# Editing a nanobody against ribosomal protein mL53

The target is large ribosomal subunit protein mL53 from Aspidochirotida, possibly a single domain of it: MAKRAFEQVSLQFVKQIRLQFCPWEKSAKETRSFFSIIATNKVRETNPNCKFKTEVKHDGSTPQVLIEFDDGKKLLFKSEHLMCKEMVQKFTAIQQQKVAGAVNGGP

The starting binder is a 113-residue nanobody: EVQLVESGGGVVQPGGSLRLSCVASRITLSGRWMAWYRQTPGNQRDWLATIPADDLTSYADSVKGRFTVSRDNAKNTVYLQMNSLRPEDTALYYCRDLDDHYWGQGTLVTVSS

Co-folded model of the target and the binder:
Amino acid sequence: MAKRAFEQVSLQFVKQIRLQFCPWEKSAKETRSFFSIIATNKVRETNPNCKFKTEVKHDGSTPQVLIEFDDGKKLLFKSEHLMCKEMVQKFTAIQQQKVAGAVNGGP
Amino acid sequence: EVQLVESGGGVVQPGGSLRLSCVASRITLSGRWMAWYRQTPGNQRDWLATIPADDLTSYADSVKGRFTVSRDNAKNTVYLQMNSLRPEDTALYYCRDLDDHYWGQGTLVTVSS
């Protein structure tokens, strides 16, 4: 688990998540693990409108995850050198900032 | 020693169906990303389908709509359901563990009249 065992990942304010990886690249394993955590049924229920796309490549390209938020801003993990827990922590921090902005009525 | 063992191959007429099985030993398939490939003589192994830990499966265009990958974690098994088989589907079929890169020995599928 890349996240503390009892904390829930949320997709609130997330529009789309796109995974791209090459199966021949060893570095894609942590990226696949991150995607598996955020794509569970329980996490998807936090925002049923969030779209998930997976692109499997065979050209040796390094893995990446592109996350688009409802406000049009994007988070790109070029995840060749990232651990799954680092990606979960960074994603969650940004997503929680979006929630805090919405609650405080920020324009 | 980790082993992936494919089975269910055989000879089938065009338009027919087969279900391939991939049984793992000495690793647990639950939570692992698994994939199916096939190979004809003299060619590289072609990717067919990927099954992640969840139901967000993906398929090569050549088999989309005809092949379905699934898993049964209680049996430590991944399946490939192949429908509407064509002569060009004749190949040696492999399952693969994408996380630690294990391969099976393959099961032969022959589609011919």
């Amino acid at each position: 688990m890349a996240k503390r065992a009892f904390e829930q990942v949320s997709l609130q304010f997330v529009k789309q998540i796109r995974l791209q990886f090459c199966p021949w690249e060893k570095s894609a394993k942590e990226t696949r693990s991150f995607f598996s955590i955020i794509a569970t049924n329980k996490v998807r229920e936090t925002n049923p409108n969030c779209k998930f796309k997976t692109e499997v490549k065979h050209d040796g390209s390094t893995p990446q995850v592109l996350i688009e938020f409802d406000d049009g801003k994007k988070l790109l993990f070029k995840s060749e050198h990232l651990m799954c827990k680092e990606m979960v922590q960074k994603f969650t921090a940004i997503q929680q900032q979006k929630v805090a902005g919405a609650v405080n009525g920020g324009p | 020693e980790v082993q992936l063992v494919e089975s269910g191959g055989g000879v089938v007429q065009p338009g027919g169906s087969l279900r391939l099985s991939c049984v793992a030993s000495r690793i647990t398939l639950s939570g692992r990303w698994m994939a199916w490939y096939r190979q004809t003589p003299g060619n590289q192994r072609d990717w067919l389908a990927t099954i992640p830990a969840d139901d967000l499966t993906s398929y090569a265009d050549s088999v989309k709509g005809r092949f379905t990958v699934s898993r049964d974690n209680a049996k430590n098994t991944v399946y490939l359901q192949m429908n509407s088989l064509r002569p060009e589907d004749t190949a040696l079929y492999y399952c693969r563990d994408l996380d630690d890169h294990y391969w099976g020995q393959g099961t032969l599928v022959t589609v011919s009249s």

The target site spans helices (K29, R32, F35, S36, A39, R44), strands (L19, F21, F52, T54, V56) and loops (P23, W24, T40, H58). Numbering is sequential along each chain, rather than by an antibody scheme, and all edits are to the binder. Every structure and binding outcome here is a computer prediction, not a measurement.

## W33T and D55Y

Problem: How does the starting design respond to W33T in CDR1 and D55Y in CDR2?

Solution: The variant underperforms in silico. Binder W33 originally lies against target L19, F21, R32 and F35 and hydrogen-bonds to S36 and the R32 backbone, while binder D55 pairs with target R44. No reliable pose remains. Losing either the broad ring or the charge could be responsible.

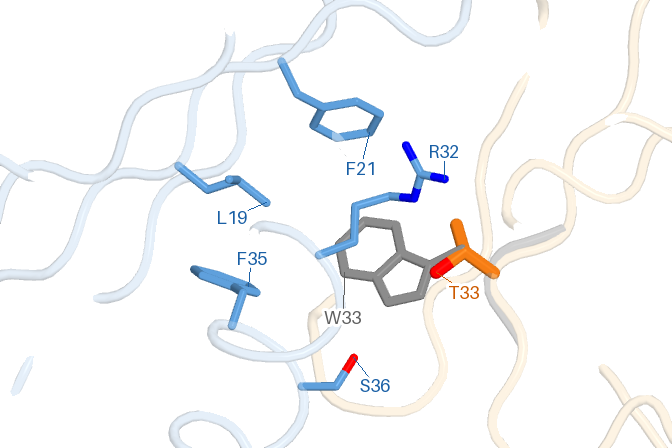
W33T overlaid on the starting pose near target L19, F21, R32, F35 and S36, with the old side chain gray, the new one orange and target residues blue. Here and below, any dashes link polar atoms that lie close in one sampled model; the discussion ignores those that don't recur across predictions.

## L56I

Problem: What does the isomer swap L56I do in CDR2?

Solution: It underperforms the starting design in silico. Leucine rests against target F35 and F52, but the isoleucine variant cannot be placed confidently. Branching nearer the backbone may fit poorly in this version of the loop.

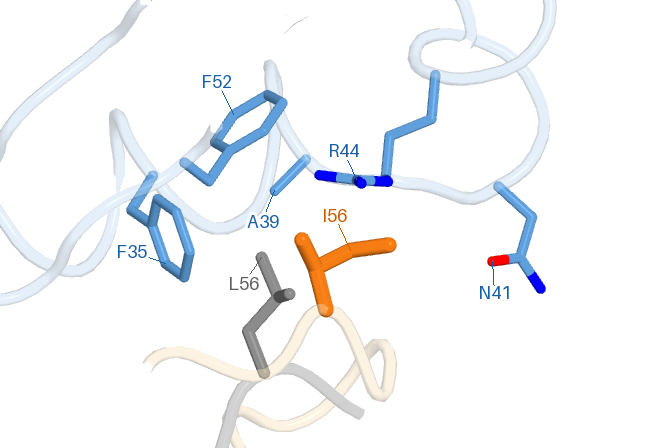
L56I beside target F35 and F52.

## S58R and L98F

Problem: How do S58R in CDR2 and L98F in CDR3 fare together?

Solution: In silico, the pair underperforms. Binder S58 only grazes target T54 and V56, while L98 nestles against target F21 and P23. Either larger replacement might crowd the interface, but the variant's placement is too uncertain to tell.

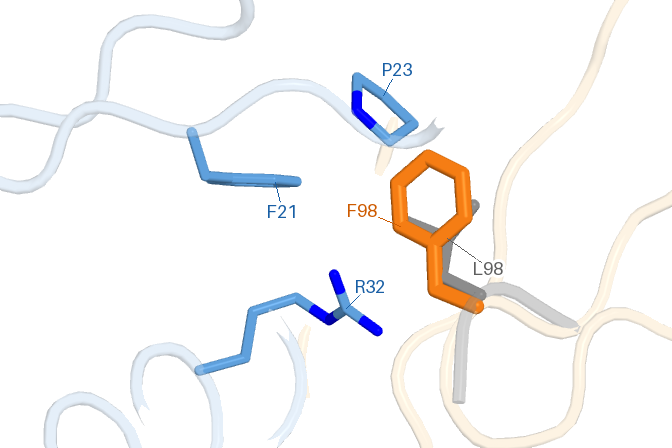
L98F overlaid on the starting pose near target F21, P23 and R32.

## A53V

Problem: What comes of A53V in CDR2?

Solution: This variant outperforms the start in silico and becomes the current lead. Alanine hardly reaches target S36, whereas valine sits against it, and binder S58 now meets target T54. The two extra methyl groups probably fill a small gap.

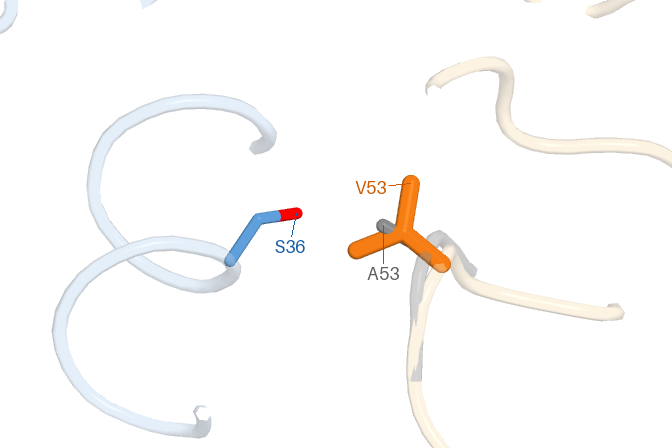
A53V beside target S36.

## D54N

Problem: Does removing a CDR2 charge with D54N matter?

Solution: It ties with the current lead in silico and is not kept. Aspartate skims target A39, T40, N41 and R44. Asparagine, whose amide can donate hydrogen bonds, gains one to the target A39 backbone, with no evident benefit alone.

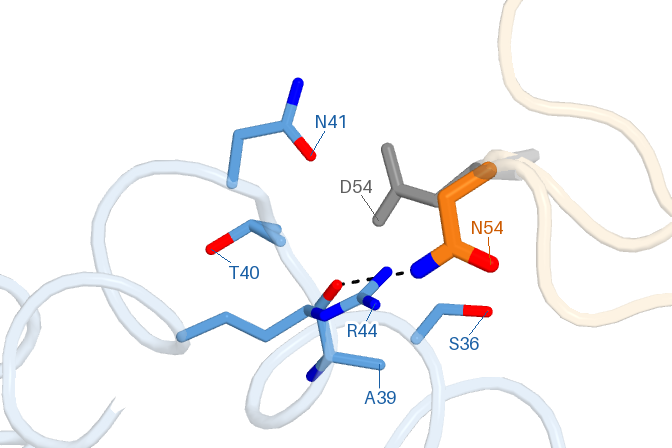
D54N near target A39, T40, N41 and R44.

## D54N and L56I

Problem: What happens when D54N and L56I are combined in CDR2?

Solution: The combination underperforms in silico. Binder N54 makes only glancing contacts, and position 56 trades target F35 and R44 for T54 while keeping F52. Binder S58 loses target T54, and binder R96 and W103 lose target W24. Since D54N alone is neutral, isoleucine is the likelier cause.

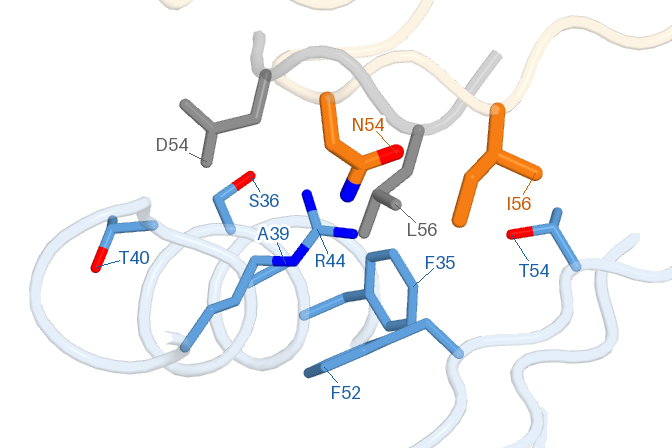
L56I and D54N near target F35, A39, R44, F52 and T54.

## L56P and D100Y

Problem: How does the current lead take L56P in CDR2 with D100Y in CDR3?

Solution: The variant underperforms badly in silico. Binder L56 had touched target F35, R44 and F52, with D100 loosely near target K29. Now there is no dependable pose. Proline may distort CDR2, and tyrosine removes a charge that complements lysine.

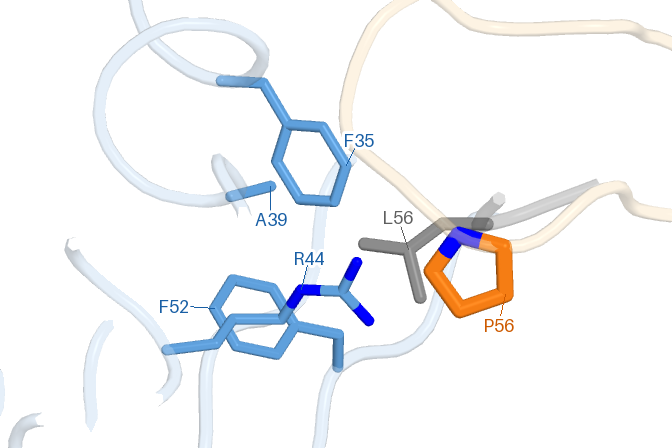
L56P overlaid on the current lead's pose near target F35, A39, R44 and F52.

## T50N and L56V

Problem: What is the effect of T50N and L56V, both in CDR2?

Solution: They underperform by a wide margin in silico. Binder T50 brushes target F21 and V56, a greasy setting for an amide, and valine has less reach than leucine toward target F35 and F52. Without a trustworthy pose, both explanations are tentative.

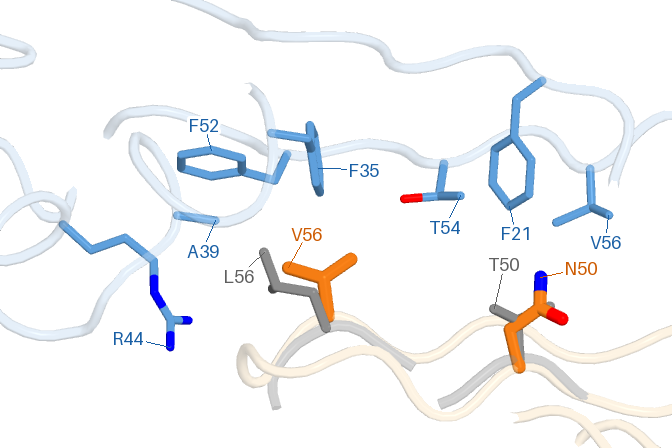
L56V and T50N overlaid on the current lead's pose near target F21, F35, F52 and V56.

## D100E and H101D

Problem: How do the acidic edits D100E and H101D play out in CDR3?

Solution: The result underperforms in silico. In the current lead, binder D100 lightly touches target K29, and H101 grazes target P23 and K26. Acids might seem suited to those lysines, yet the complex becomes uncertain. The contacts do not explain why.

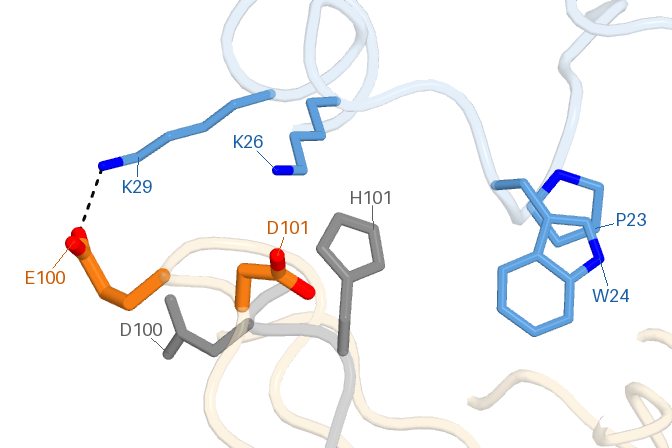
H101D and D100E near target P23, W24, K26 and K29.

## T50R

Problem: What follows from T50R in CDR2?

Solution: In silico, it underperforms severely. Threonine's light contact with target F21 and V56 gives way to a complex with no convincing arrangement. A long, charged side chain probably suits this hydrophobic spot poorly.

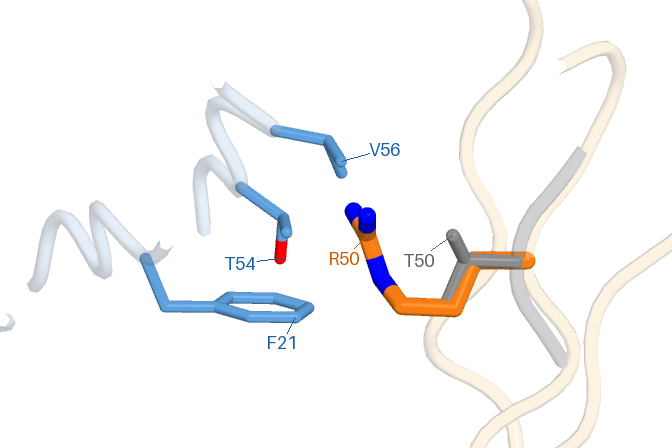
T50R overlaid on the current lead's pose near target F21, T54 and V56.

## D55G and L98I

Problem: Where do D55G in CDR2 and L98I in CDR3 leave the design?

Solution: It underperforms the current lead in silico. Binder D55 is only marginally near target R44 at this stage, while L98 fits against target F21 and P23. The variant has no reliable placement. Glycine's flexibility or isoleucine's branching could each be to blame.

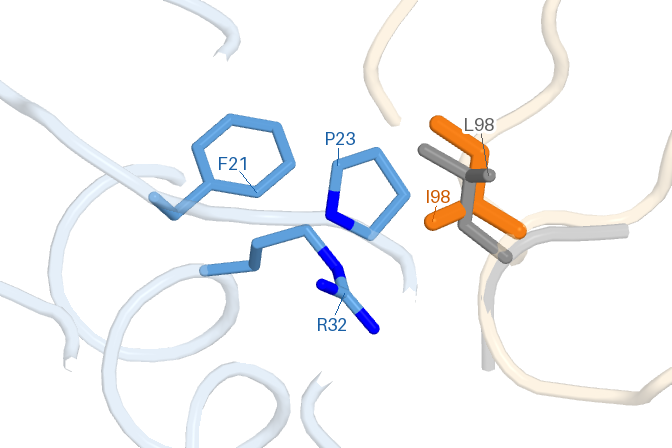
L98I near target F21, P23 and R32.

## D54N and R96Y

Problem: What results from pairing D54N in CDR2 with R96Y in CDR3?

Solution: The pair outperforms in silico, making this the current lead. Binder N54 rests on target A39 and hydrogen-bonds to its backbone. Binder R96 had bonded to the target P23 backbone and leaned on W24; tyrosine only brushes both. Elsewhere, binder Y37 gains target H58, and L98 presses against target R32.

Because D54N alone is neutral, R96Y appears to make the difference, although its own contacts do not show how. Shedding a positive charge near a basic surface may help.

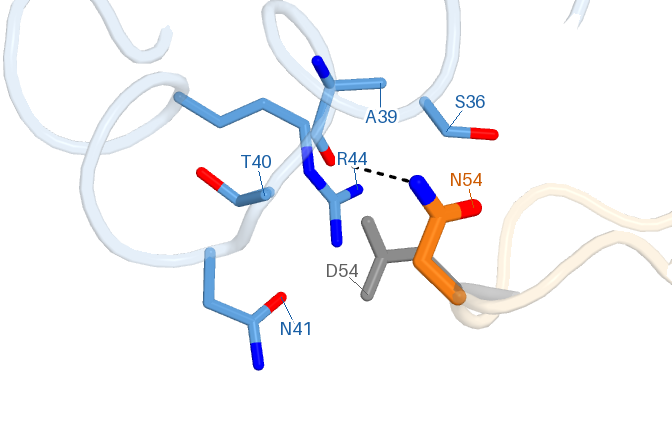
D54N near target A39, T40, N41 and R44.

## P52S and L56I

Problem: How does CDR2 handle P52S alongside L56I?

Solution: This variant outperforms in silico and takes over as the current lead. Neither proline nor serine at binder position 52 steadily touches the target. Binder I56 keeps target F35 and F52 but lets go of R44. Binder W33 now reaches target T54 and S58 hydrogen-bonds to it, while L98 loses its packing against target R32.

Removing proline may let the loop accommodate isoleucine, which fared poorly earlier. However, P52S is never tested alone, and the lead has also changed.

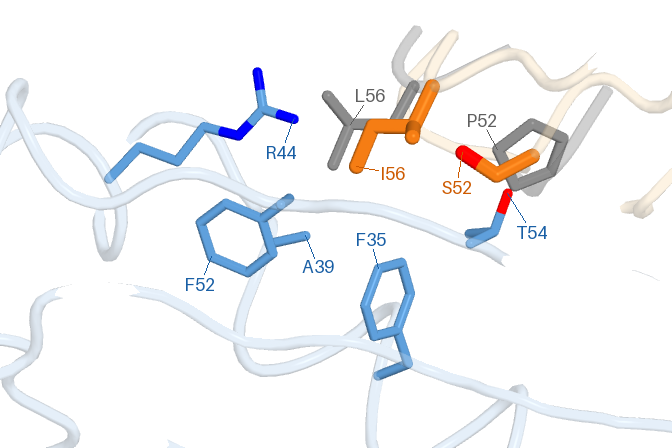
L56I and P52S near target F35, R44, F52 and T54.

## L98Q and D99N

Problem: What do two amides, L98Q and D99N, do in CDR3?

Solution: The variant underperforms heavily in silico. The binder adopts a different pose, with Q98 hydrogen-bonding to target Q96 in place of leucine's contacts with target F21 and P23. Binder position 99 loses its salt bridge to target R32. Together, the edits likely remove CDR3's hydrophobic and electrostatic anchors.

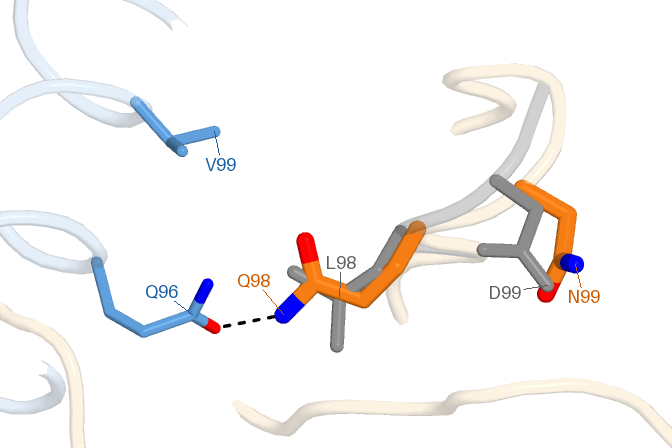
L98Q and D99N near target Q96 and V99, with the two binders overlaid.

## W33Y

Problem: How does the aromatic swap W33Y perform in CDR1?

Solution: It underperforms dramatically in silico. Tryptophan spans target L19, F21, R32, F35 and T54 and hydrogen-bonds to S36, whereas tyrosine yields no credible pose. Like threonine earlier, it probably cannot match the indole's breadth and bonding geometry.

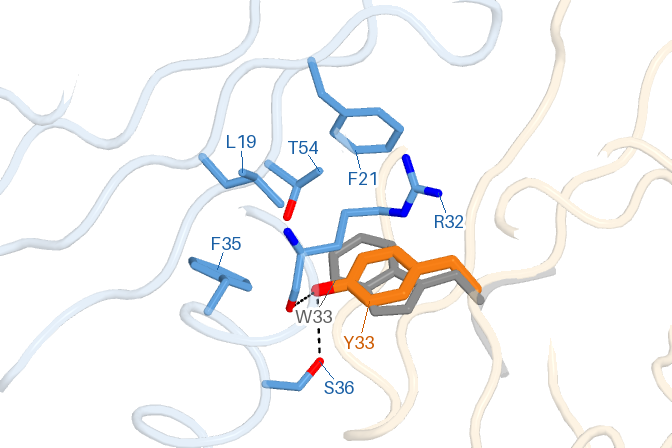
W33Y near target L19, F21, R32, F35, S36 and T54.

## I56L and Y96E

Problem: What happens with the reversion I56L in CDR2 plus Y96E in CDR3?

Solution: Together they underperform in silico. Leucine retains isoleucine's contacts with target F35 and F52. Binder Y96, which lies against target W24 in the current lead, becomes a glutamate with no steady partner, and binder Y37 and W103 lose W24 too. That points toward Y96E, though neither edit is isolated.

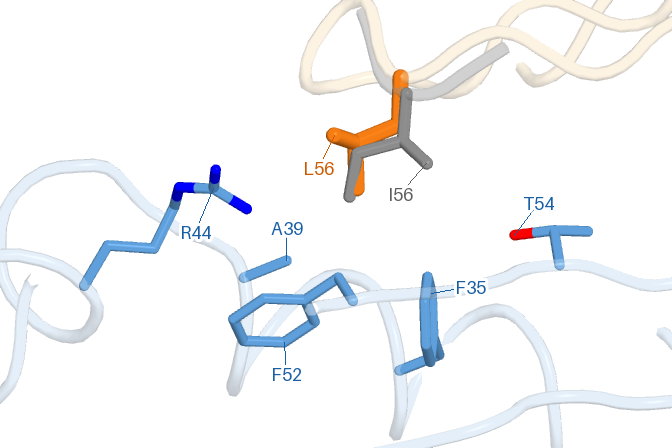
I56L near target F35 and F52.

## L98R and D99Y

Problem: How does CDR3 respond to L98R with D99Y?

Solution: The variant underperforms sharply in silico. Binder L98 had covered target F21 and P23, and D99 had paired with target R32; now the binder cannot be positioned with confidence. Adding a positive charge while removing a negative one plausibly conflicts with that arginine.

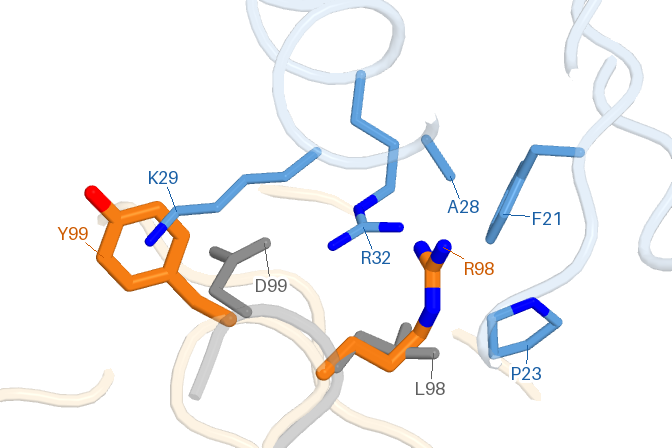
L98R and D99Y overlaid on the current lead's pose near target F21, P23, K29 and R32.

## D99T

Problem: What does D99T do by itself in CDR3?

Solution: It underperforms in silico. Threonine finds no steady contact to replace aspartate's salt bridge with target R32, and neighboring binder D100 loses its bridge to target K29. The acid at 99 seems to support both pairings.

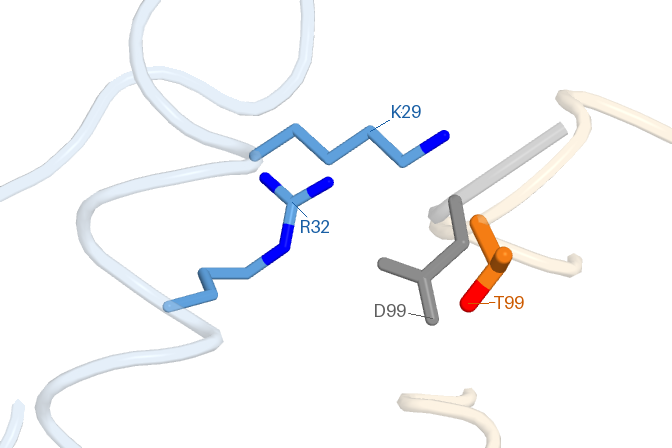
D99T near target K29 and R32.

## What this target wants

The best design carries P52S, A53V, D54N, L56I and R96Y, and far outperforms the start in silico, with a confidently predicted interface: EVQLVESGGGVVQPGGSLRLSCVASRITLSGRWMAWYRQTPGNQRDWLATISVNDITSYADSVKGRFTVSRDNAKNTVYLQMNSLRPEDTALYYCYDLDDHYWGQGTLVTVSS

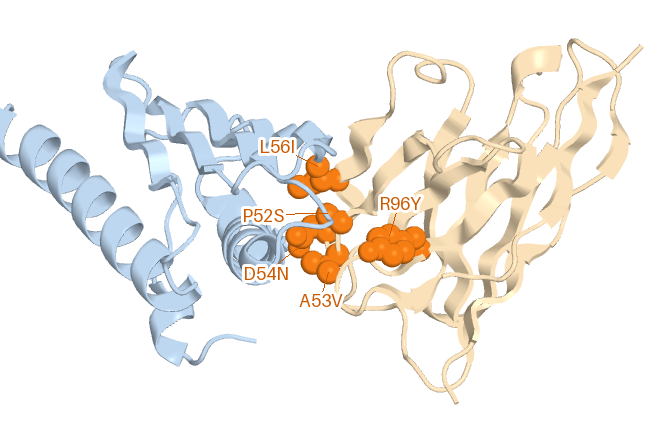
The final complex, with the target pale blue, the binder pale orange and side chains that differ from the start as orange spheres.

The predictions favor a hydrophobic center: binder W33 across target L19, F21, R32 and F35, and binder L98 against target F21 and P23. Aromatics line the rest of the interface, with binder Y37, Y96 and W103 around target W24, and binder W47 against target V56 and H58. Aspartates at binder positions 99 and 100 complement target R32 and K29.

In CDR2, the predictions favor V53 against target S36 and a leucine-sized hydrophobe at 56 against target F35 and F52, with isoleucine succeeding only alongside S52. Binder N54 and S58 add hydrogen bonds to target A39 and T54.

They disfavor shrinking binder W33, putting arginine at 50 and removing the acid at 99. Replacing L98, shortening residue 56 and putting glutamate at 96 also look risky, though those edits appear only in pairs.